# Reshaping a minibinder against an anti-sigma factor antagonist

The target is an anti-sigma factor antagonist from Candidatus Schekmanbacteria, possibly a single domain of that protein.

Target sequence: MEELNKIKKSKQGIFSIVSVSDAIVEDVASEFQKAVSESLERGEVKIILDLTSVPFISSKGLEILLEMHKESQKKGGGIKIASPSEICVDIFYATHLANSLEIYSDIESARRSFL

Starting binder sequence: SLRKLLILGLDYVYTSKVISEEKKEELIKGFYEVSFEVRKEPPKEEHYEKARKLYRELLSILKKEDKKRFEELKKRAIEVDSSFSDFINEVDNN

Backbone model:
Amino acid sequence: MEELNKIKKSKQGIFSIVSVSDAIVEDVASEFQKAVSESLERGEVKIILDLTSVPFISSKGLEILLEMHKESQKKGGGIKIASPSEICVDIFYATHLANSLEIYSDIESARRSFL
Amino acid sequence: SLRKLLILGLDYVYTSKVISEEKKEELIKGFYEVSFEVRKEPPKEEHYEKARKLYRELLSILKKEDKKRFEELKKRAIEVDSSFSDFINEVDNN
């Protein structure tokens, strides 16, 4: 099964950029988990999650995001959030994930924060 | 809080397997509109009225098509905003 139906990965230097093109619910959340897990297995532990085209993240999606972030941190990296919608920002604050996740207005800002 | 109610409602719409795609679009639009309004100004009774309308429709569908998620949503809505308890009880009785 292609992991990239709603998920696109690219590499910029030492960073892996994971772009999602739909709401992070059910099947999309599972595809996201798979994509990040594969990156971590390859040692690509510094991940930027591009939320430009993500209208919503479900509770399950948030659980997966936090789990993957912790797994990445164990390996010396982490997941940083870029370009979230206003609703996604509200979700991160309402669930207190903003305390655990670094959120940036764009990919460039997120990329620079790793440096 | 009303913001948490709106997020909760959106979660149940987006993740539903029983709501038609057309109805999902309608409900999502409604929830987003109220969410944008309460971002621009403190929540007012009119915003709660709009949220209750959206919840009434959402709960009506779930009551008929997904009883488990209907019961879950009722409980969670009261947990995130206790002012919804009277409304939820009214929906349950009708």

Every structure and binding outcome here is computed, and none has been checked by experiment.

## Binder helix 2 and the patch around target Phe56

We begin with I28K. Ile28, on the binder's second helix, has no lasting contact with the target. What this substitution does to predicted binding is improve it. Lys28 makes no lasting contact either, so the contacts don't explain the gain. We keep it, and this variant becomes the parent, the design on which we build and against which we compare.

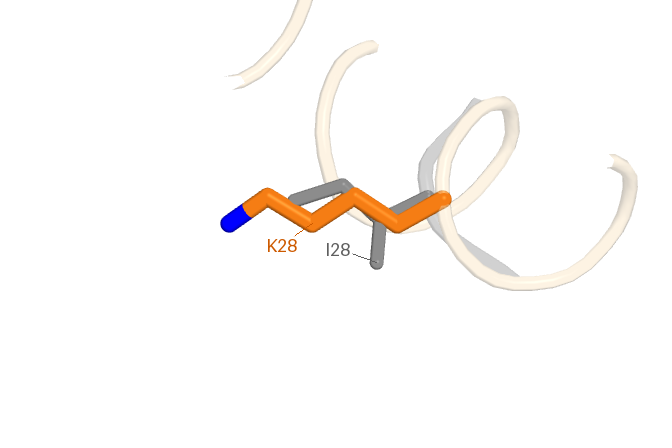
I28K, with no target residue near enough to draw; in the close-ups, old side chains are gray, new ones orange and target residues blue. These views use one predicted model apiece and draw its polar contacts as dashes; the discussion ignores those that don't recur across predictions.

Now take Y14F and Y32Q together. The binder's Tyr14, on helix 1, rests against target Ala23 and Phe56, while Tyr32, on helix 2, hydrogen-bonds to the backbone of target Pro55 and leans on Ile87. Predicted recognition of the target is far poorer. Phe14 keeps both contacts and adds Pro55, but Gln32 only grazes Pro55 and Ile87. That makes the lost ring and hydrogen bond at 32 the likelier cause, though we cannot separate the two substitutions. Neither is kept.

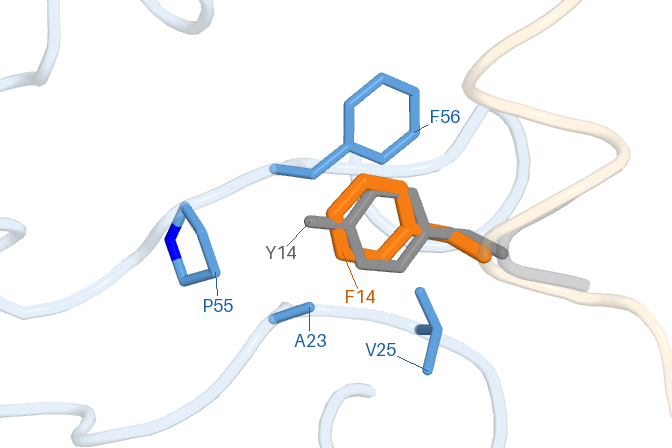
Y14F beside target Ala23, Val25, Pro55 and Phe56.

Next comes S35H, on helix 2, where the serine just brushes target Ile87. The modelled grip neither tightens nor loosens. His35 settles against Ile87 and hydrogen-bonds to target Asp90, so notice that added contacts need not bring a predicted gain. The parent keeps its serine.

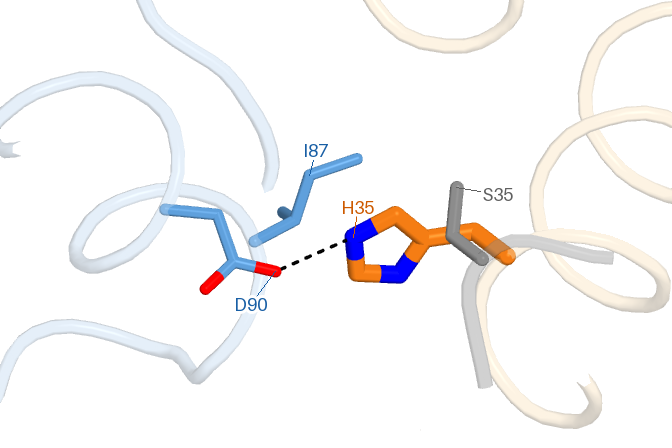
S35H with target Ile87 and Asp90.

With Y14K we return to the tyrosine lying against target Ala23 and Phe56. Predicted binding is weaker than the parent's. The binder adopts a different pose, with Lys14 hydrogen-bonding to the backbone of target Ile103 and touching Tyr104. A flexible, charged side chain is presumably a poor replacement for a ring on that nonpolar patch. Tyr14 stays.

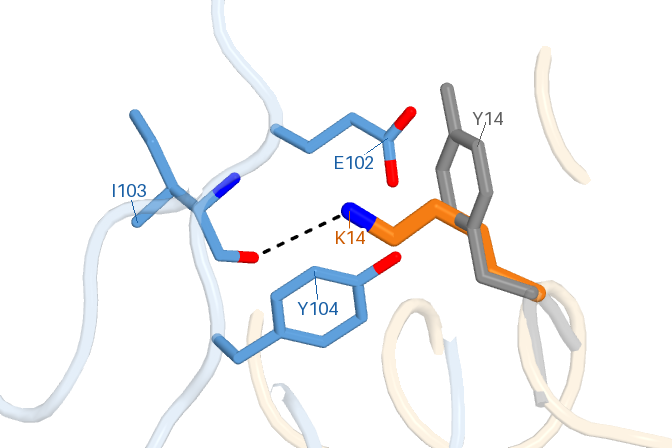
Y14K near target Glu102, Ile103 and Tyr104, with the old binder laid onto the new pose.

Its neighbour is the site of T15N. In the parent, Thr15 makes only glancing contact with target Glu26 and Ser58. The computed verdict is a severely impaired binder. Asn15 skims the same two residues and Val25, so the contacts offer little explanation for so large a drop. We stay with threonine.

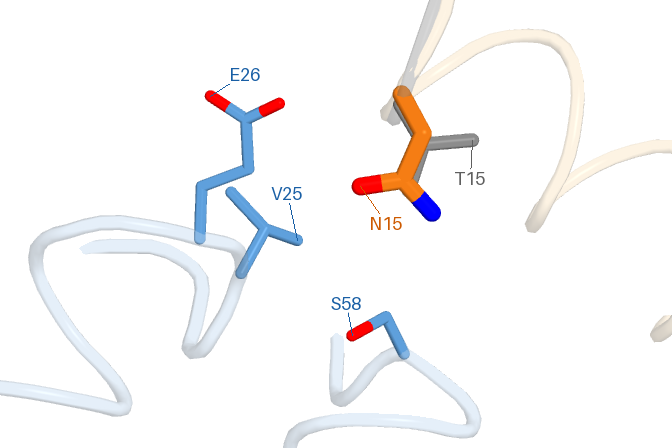
T15N among target Val25, Glu26 and Ser58.

## The target helix bearing Ile87 and Asp90

S35G removes the binder side chain that lightly touches target Ile87. Predicted affinity comes out about level. Gly35 has no persistent contact with the target, which suggests the serine contributes little. The parent is unchanged.

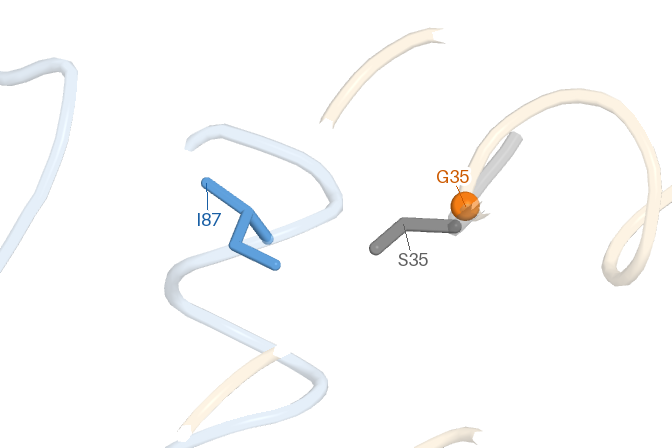
S35G opposite target Ile87.

Consider R3F, near the start of binder helix 1, where Arg3 lies against target Asp90 and forms a salt bridge with it. The predicted effect is to reduce binding. Phe3 touches Asp90, Ile91 and Ala94, and other contacts shift: binder Ile7 gains Phe56 and Ile87 but loses Asp90, Leu10 loses Ile87, and Thr15 gains Glu26. The salt bridge is gone, but the trouble may instead be a bulky ring changing how the helix sits. We discard the variant.

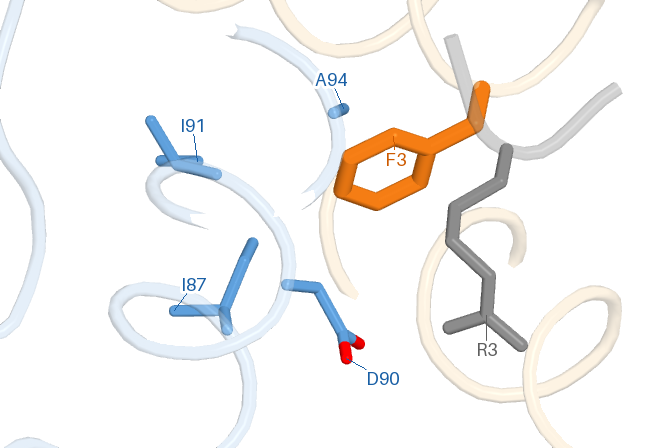
R3F with target Ile87, Asp90, Ile91 and Ala94.

Here is a pair on helix 2, S35D and R39Q. Ser35 grazes target Ile87. Arg39 forms salt bridges with target Glu86 and Asp90, and also lies along Glu86 and hydrogen-bonds to its backbone. Modelled recognition is much poorer, and no reliable pose emerges. Removing a positive charge and adding a negative one opposite two carboxylates plausibly turns attraction into repulsion, but we cannot divide the blame. Both substitutions are dropped.

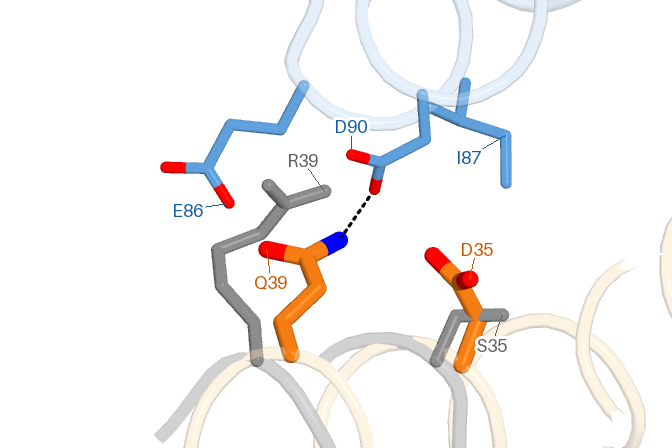
S35D and R39Q with target Glu86, Ile87 and Asp90.

Back on helix 1, I7H replaces an isoleucine nestled against target Asp90 and Ile91. The predicted grip loosens. His7 keeps both contacts and hydrogen-bonds to Asp90, and binder Arg39 now rests on Asp90 too. Partly burying a polar ring beside Ile91 probably costs more than the hydrogen bond repays. Ile7 remains.

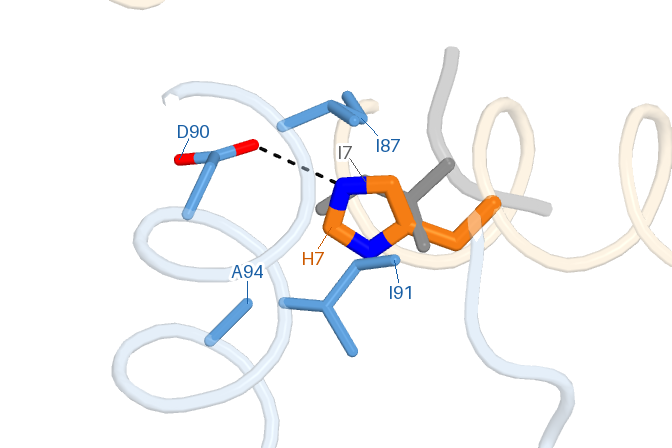
I7H facing target Ile87, Asp90, Ile91 and Ala94.

## Between target Ser59 and Asp90

Now to D11E, also on binder helix 1. Asp11 sits against target Phe56 and Ser58 and hydrogen-bonds to both the backbone and the side chain of Ser59. Binding is predicted to be stronger than the parent's. Glu11 preserves all of this and fits more closely against Ser59, while binder Ile7 picks up Phe56. One extra methylene may let the carboxylate reach its partners with the helix better seated. This variant is our new parent.

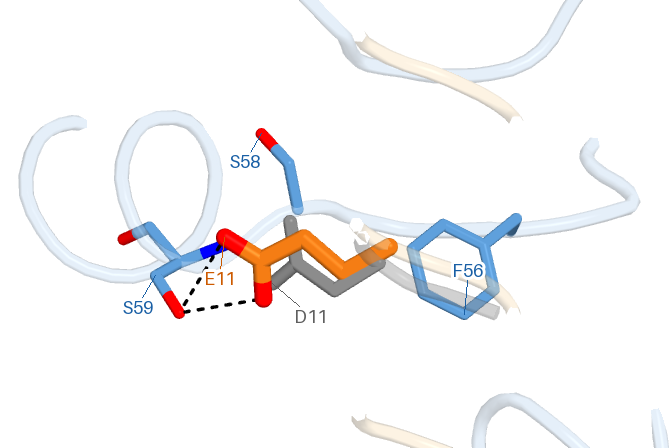
D11E with target Phe56, Ser58 and Ser59.

On this background we see S35H again, with the serine still only brushing target Ile87. The prediction calls it an equivalent binder. As before, His35 rests on Ile87 and hydrogen-bonds to Asp90, perhaps gaining only about as much as it costs to strip water from those polar groups. The parent stands.

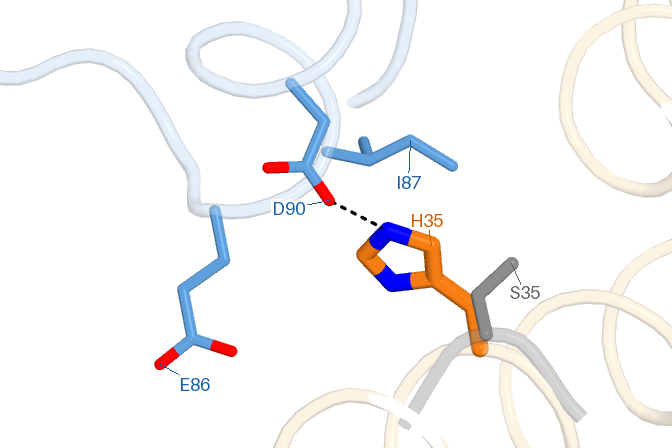
S35H on the Glu11 parent, with target Glu86, Ile87 and Asp90.

E11R changes the glutamate that touches target Phe56, Ser58 and Ser59 and hydrogen-bonds to the last of these. Predicted affinity suffers a large loss, and the binder cannot be placed with confidence. Aspartate and glutamate both accept hydrogen bonds, whereas the bigger arginine side chain donates them, so it is probably mismatched in both chemistry and size. We keep Glu11.

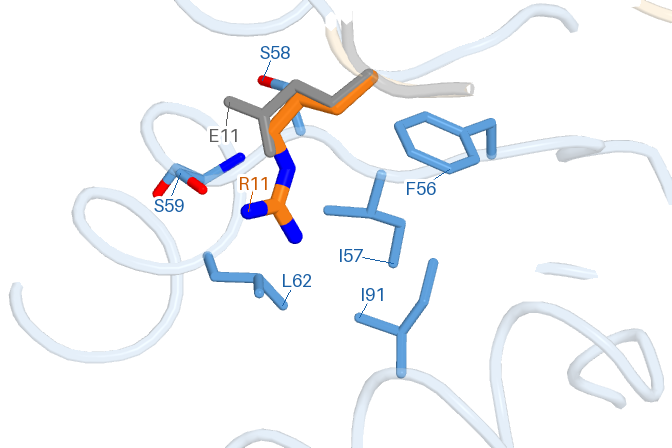
E11R laid onto the earlier design's pose, with target Phe56, Ile57, Ser58, Ser59, Leu62 and Ile91.

Next, R3T arrives together with S35H. In the parent, Arg3 forms its salt bridge with target Asp90, and Ser35 grazes Ile87. The pair improves predicted binding. Thr3 simply rests against Asp90, while His35 hydrogen-bonds to it and contacts Glu86 and Ile87. So the Arg3 salt bridge is dispensable here, and a compact residue may fit where phenylalanine did not. Since S35H alone made no clear difference on this parent, R3T appears to matter, but we cannot tell whether it needs the histidine. Both go into the new parent.

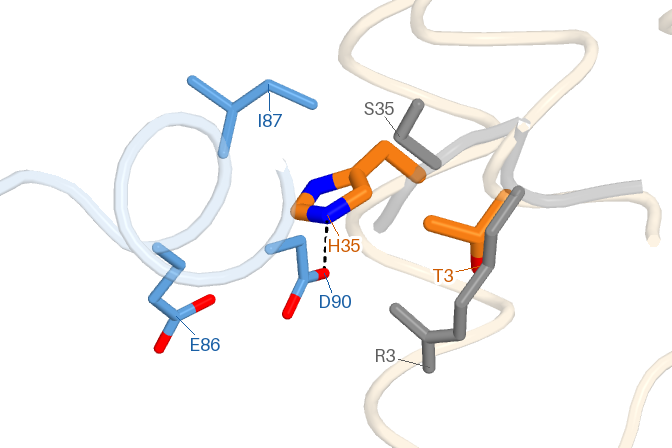
R3T and S35H with target Glu86, Ile87 and Asp90.

## Target Ala94 and the binder's other surfaces

K4G takes away a helix 1 lysine that lies against target Ala94. In the prediction, recognition is intact. Gly4 holds no contact with the target, suggesting that the Ala94 contact adds little. With nothing gained, we retain Lys4.

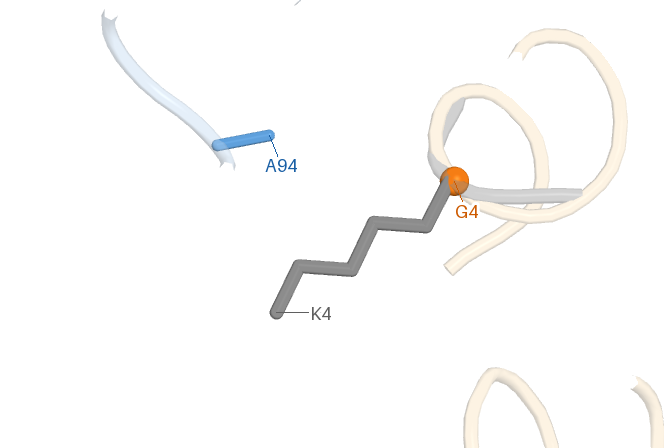
K4G near target Ala94.

Then we have Y12F with E46K, on binder helices 1 and 3, where neither original residue has a lasting target contact. The computed grip is about the same. Neither replacement engages the target, which probably explains why losing a hydroxyl and reversing a charge go unnoticed. Neither is carried forward.

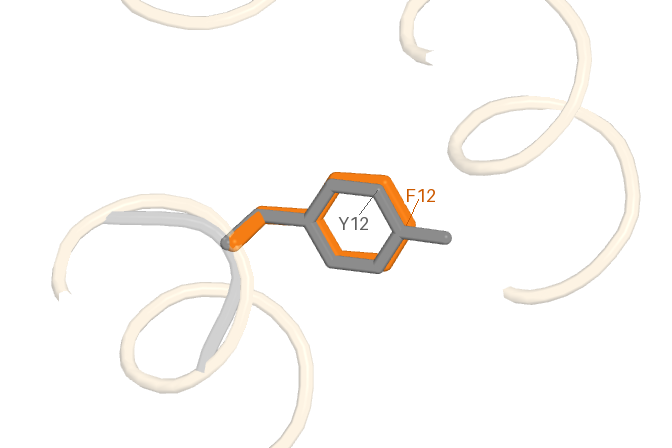
Y12F, with no target residue close enough to draw.

E22K reverses a charge on binder helix 2, where Glu22 makes no stable contact with the target. Predicted binding is on par with the parent's. Lys22 also stays clear, so the charge here seems to matter little. Glu22 is retained.

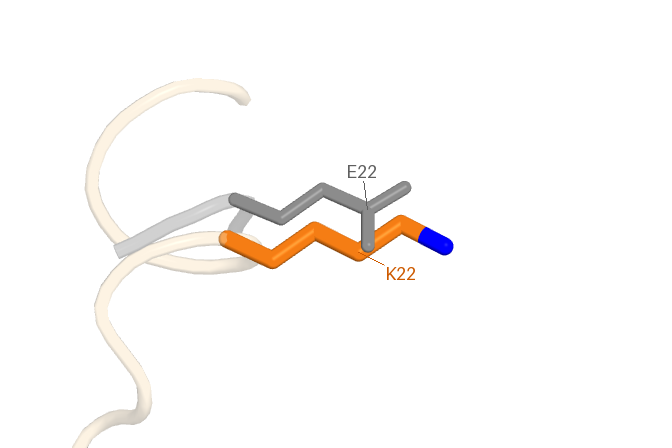
E22K, with no target residue within drawing range.

## The whole interface

The best design overall carries R3T, D11E, I28K and S35H. It is predicted to bind far better than the starting design, and its interface is modelled with confidence.

Final binder sequence: SLTKLLILGLEYVYTSKVISEEKKEELKKGFYEVHFEVRKEPPKEEHYEKARKLYRELLSILKKEDKKRFEELKKRAIEVDSSFSDFINEVDNN

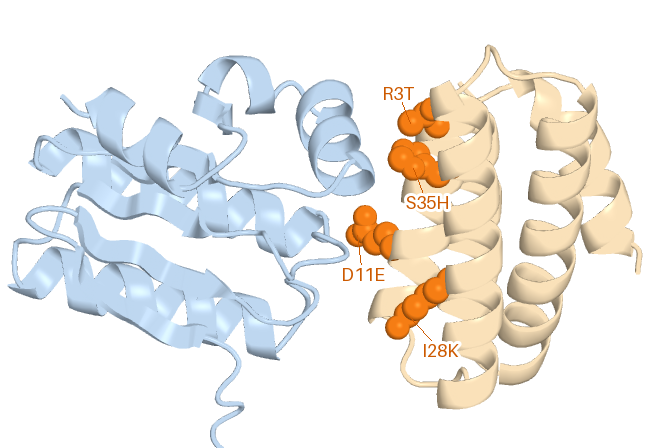
The final complex, with the target pale blue, the binder pale orange and the side chains that differ from the start as orange spheres.

So what does this target want? The predictions favor nonpolar cover for its Phe56, Ile87 and Ile91, supplied by binder Ile7, Leu10, Tyr14 and Tyr32, the last also hydrogen-bonding to the backbone of target Pro55. They favor a carboxylate at binder position 11 to meet target Ser59, with glutamate ahead of aspartate. They also favor keeping Thr15, which ends up against target Val25.

Opposite the target's acidic Glu86 and Asp90, the favored arrangement has binder Arg39 supplying a salt bridge, with a small Thr3 and a hydrogen-bonding His35 nearby, although Arg39 and Tyr32 were changed only in pairs. Binder Lys28 is favored for reasons the contacts leave open, while positions 4, 12, 22 and 46 tolerate the changes tried.

The predictions argue against phenylalanine at binder position 3, histidine at 7, arginine at 11, lysine at 14 and asparagine at 15, and against the pairs Y14F with Y32Q and S35D with R39Q. Throughout, they favor side chains whose size and chemistry suit the site over those that merely add contacts.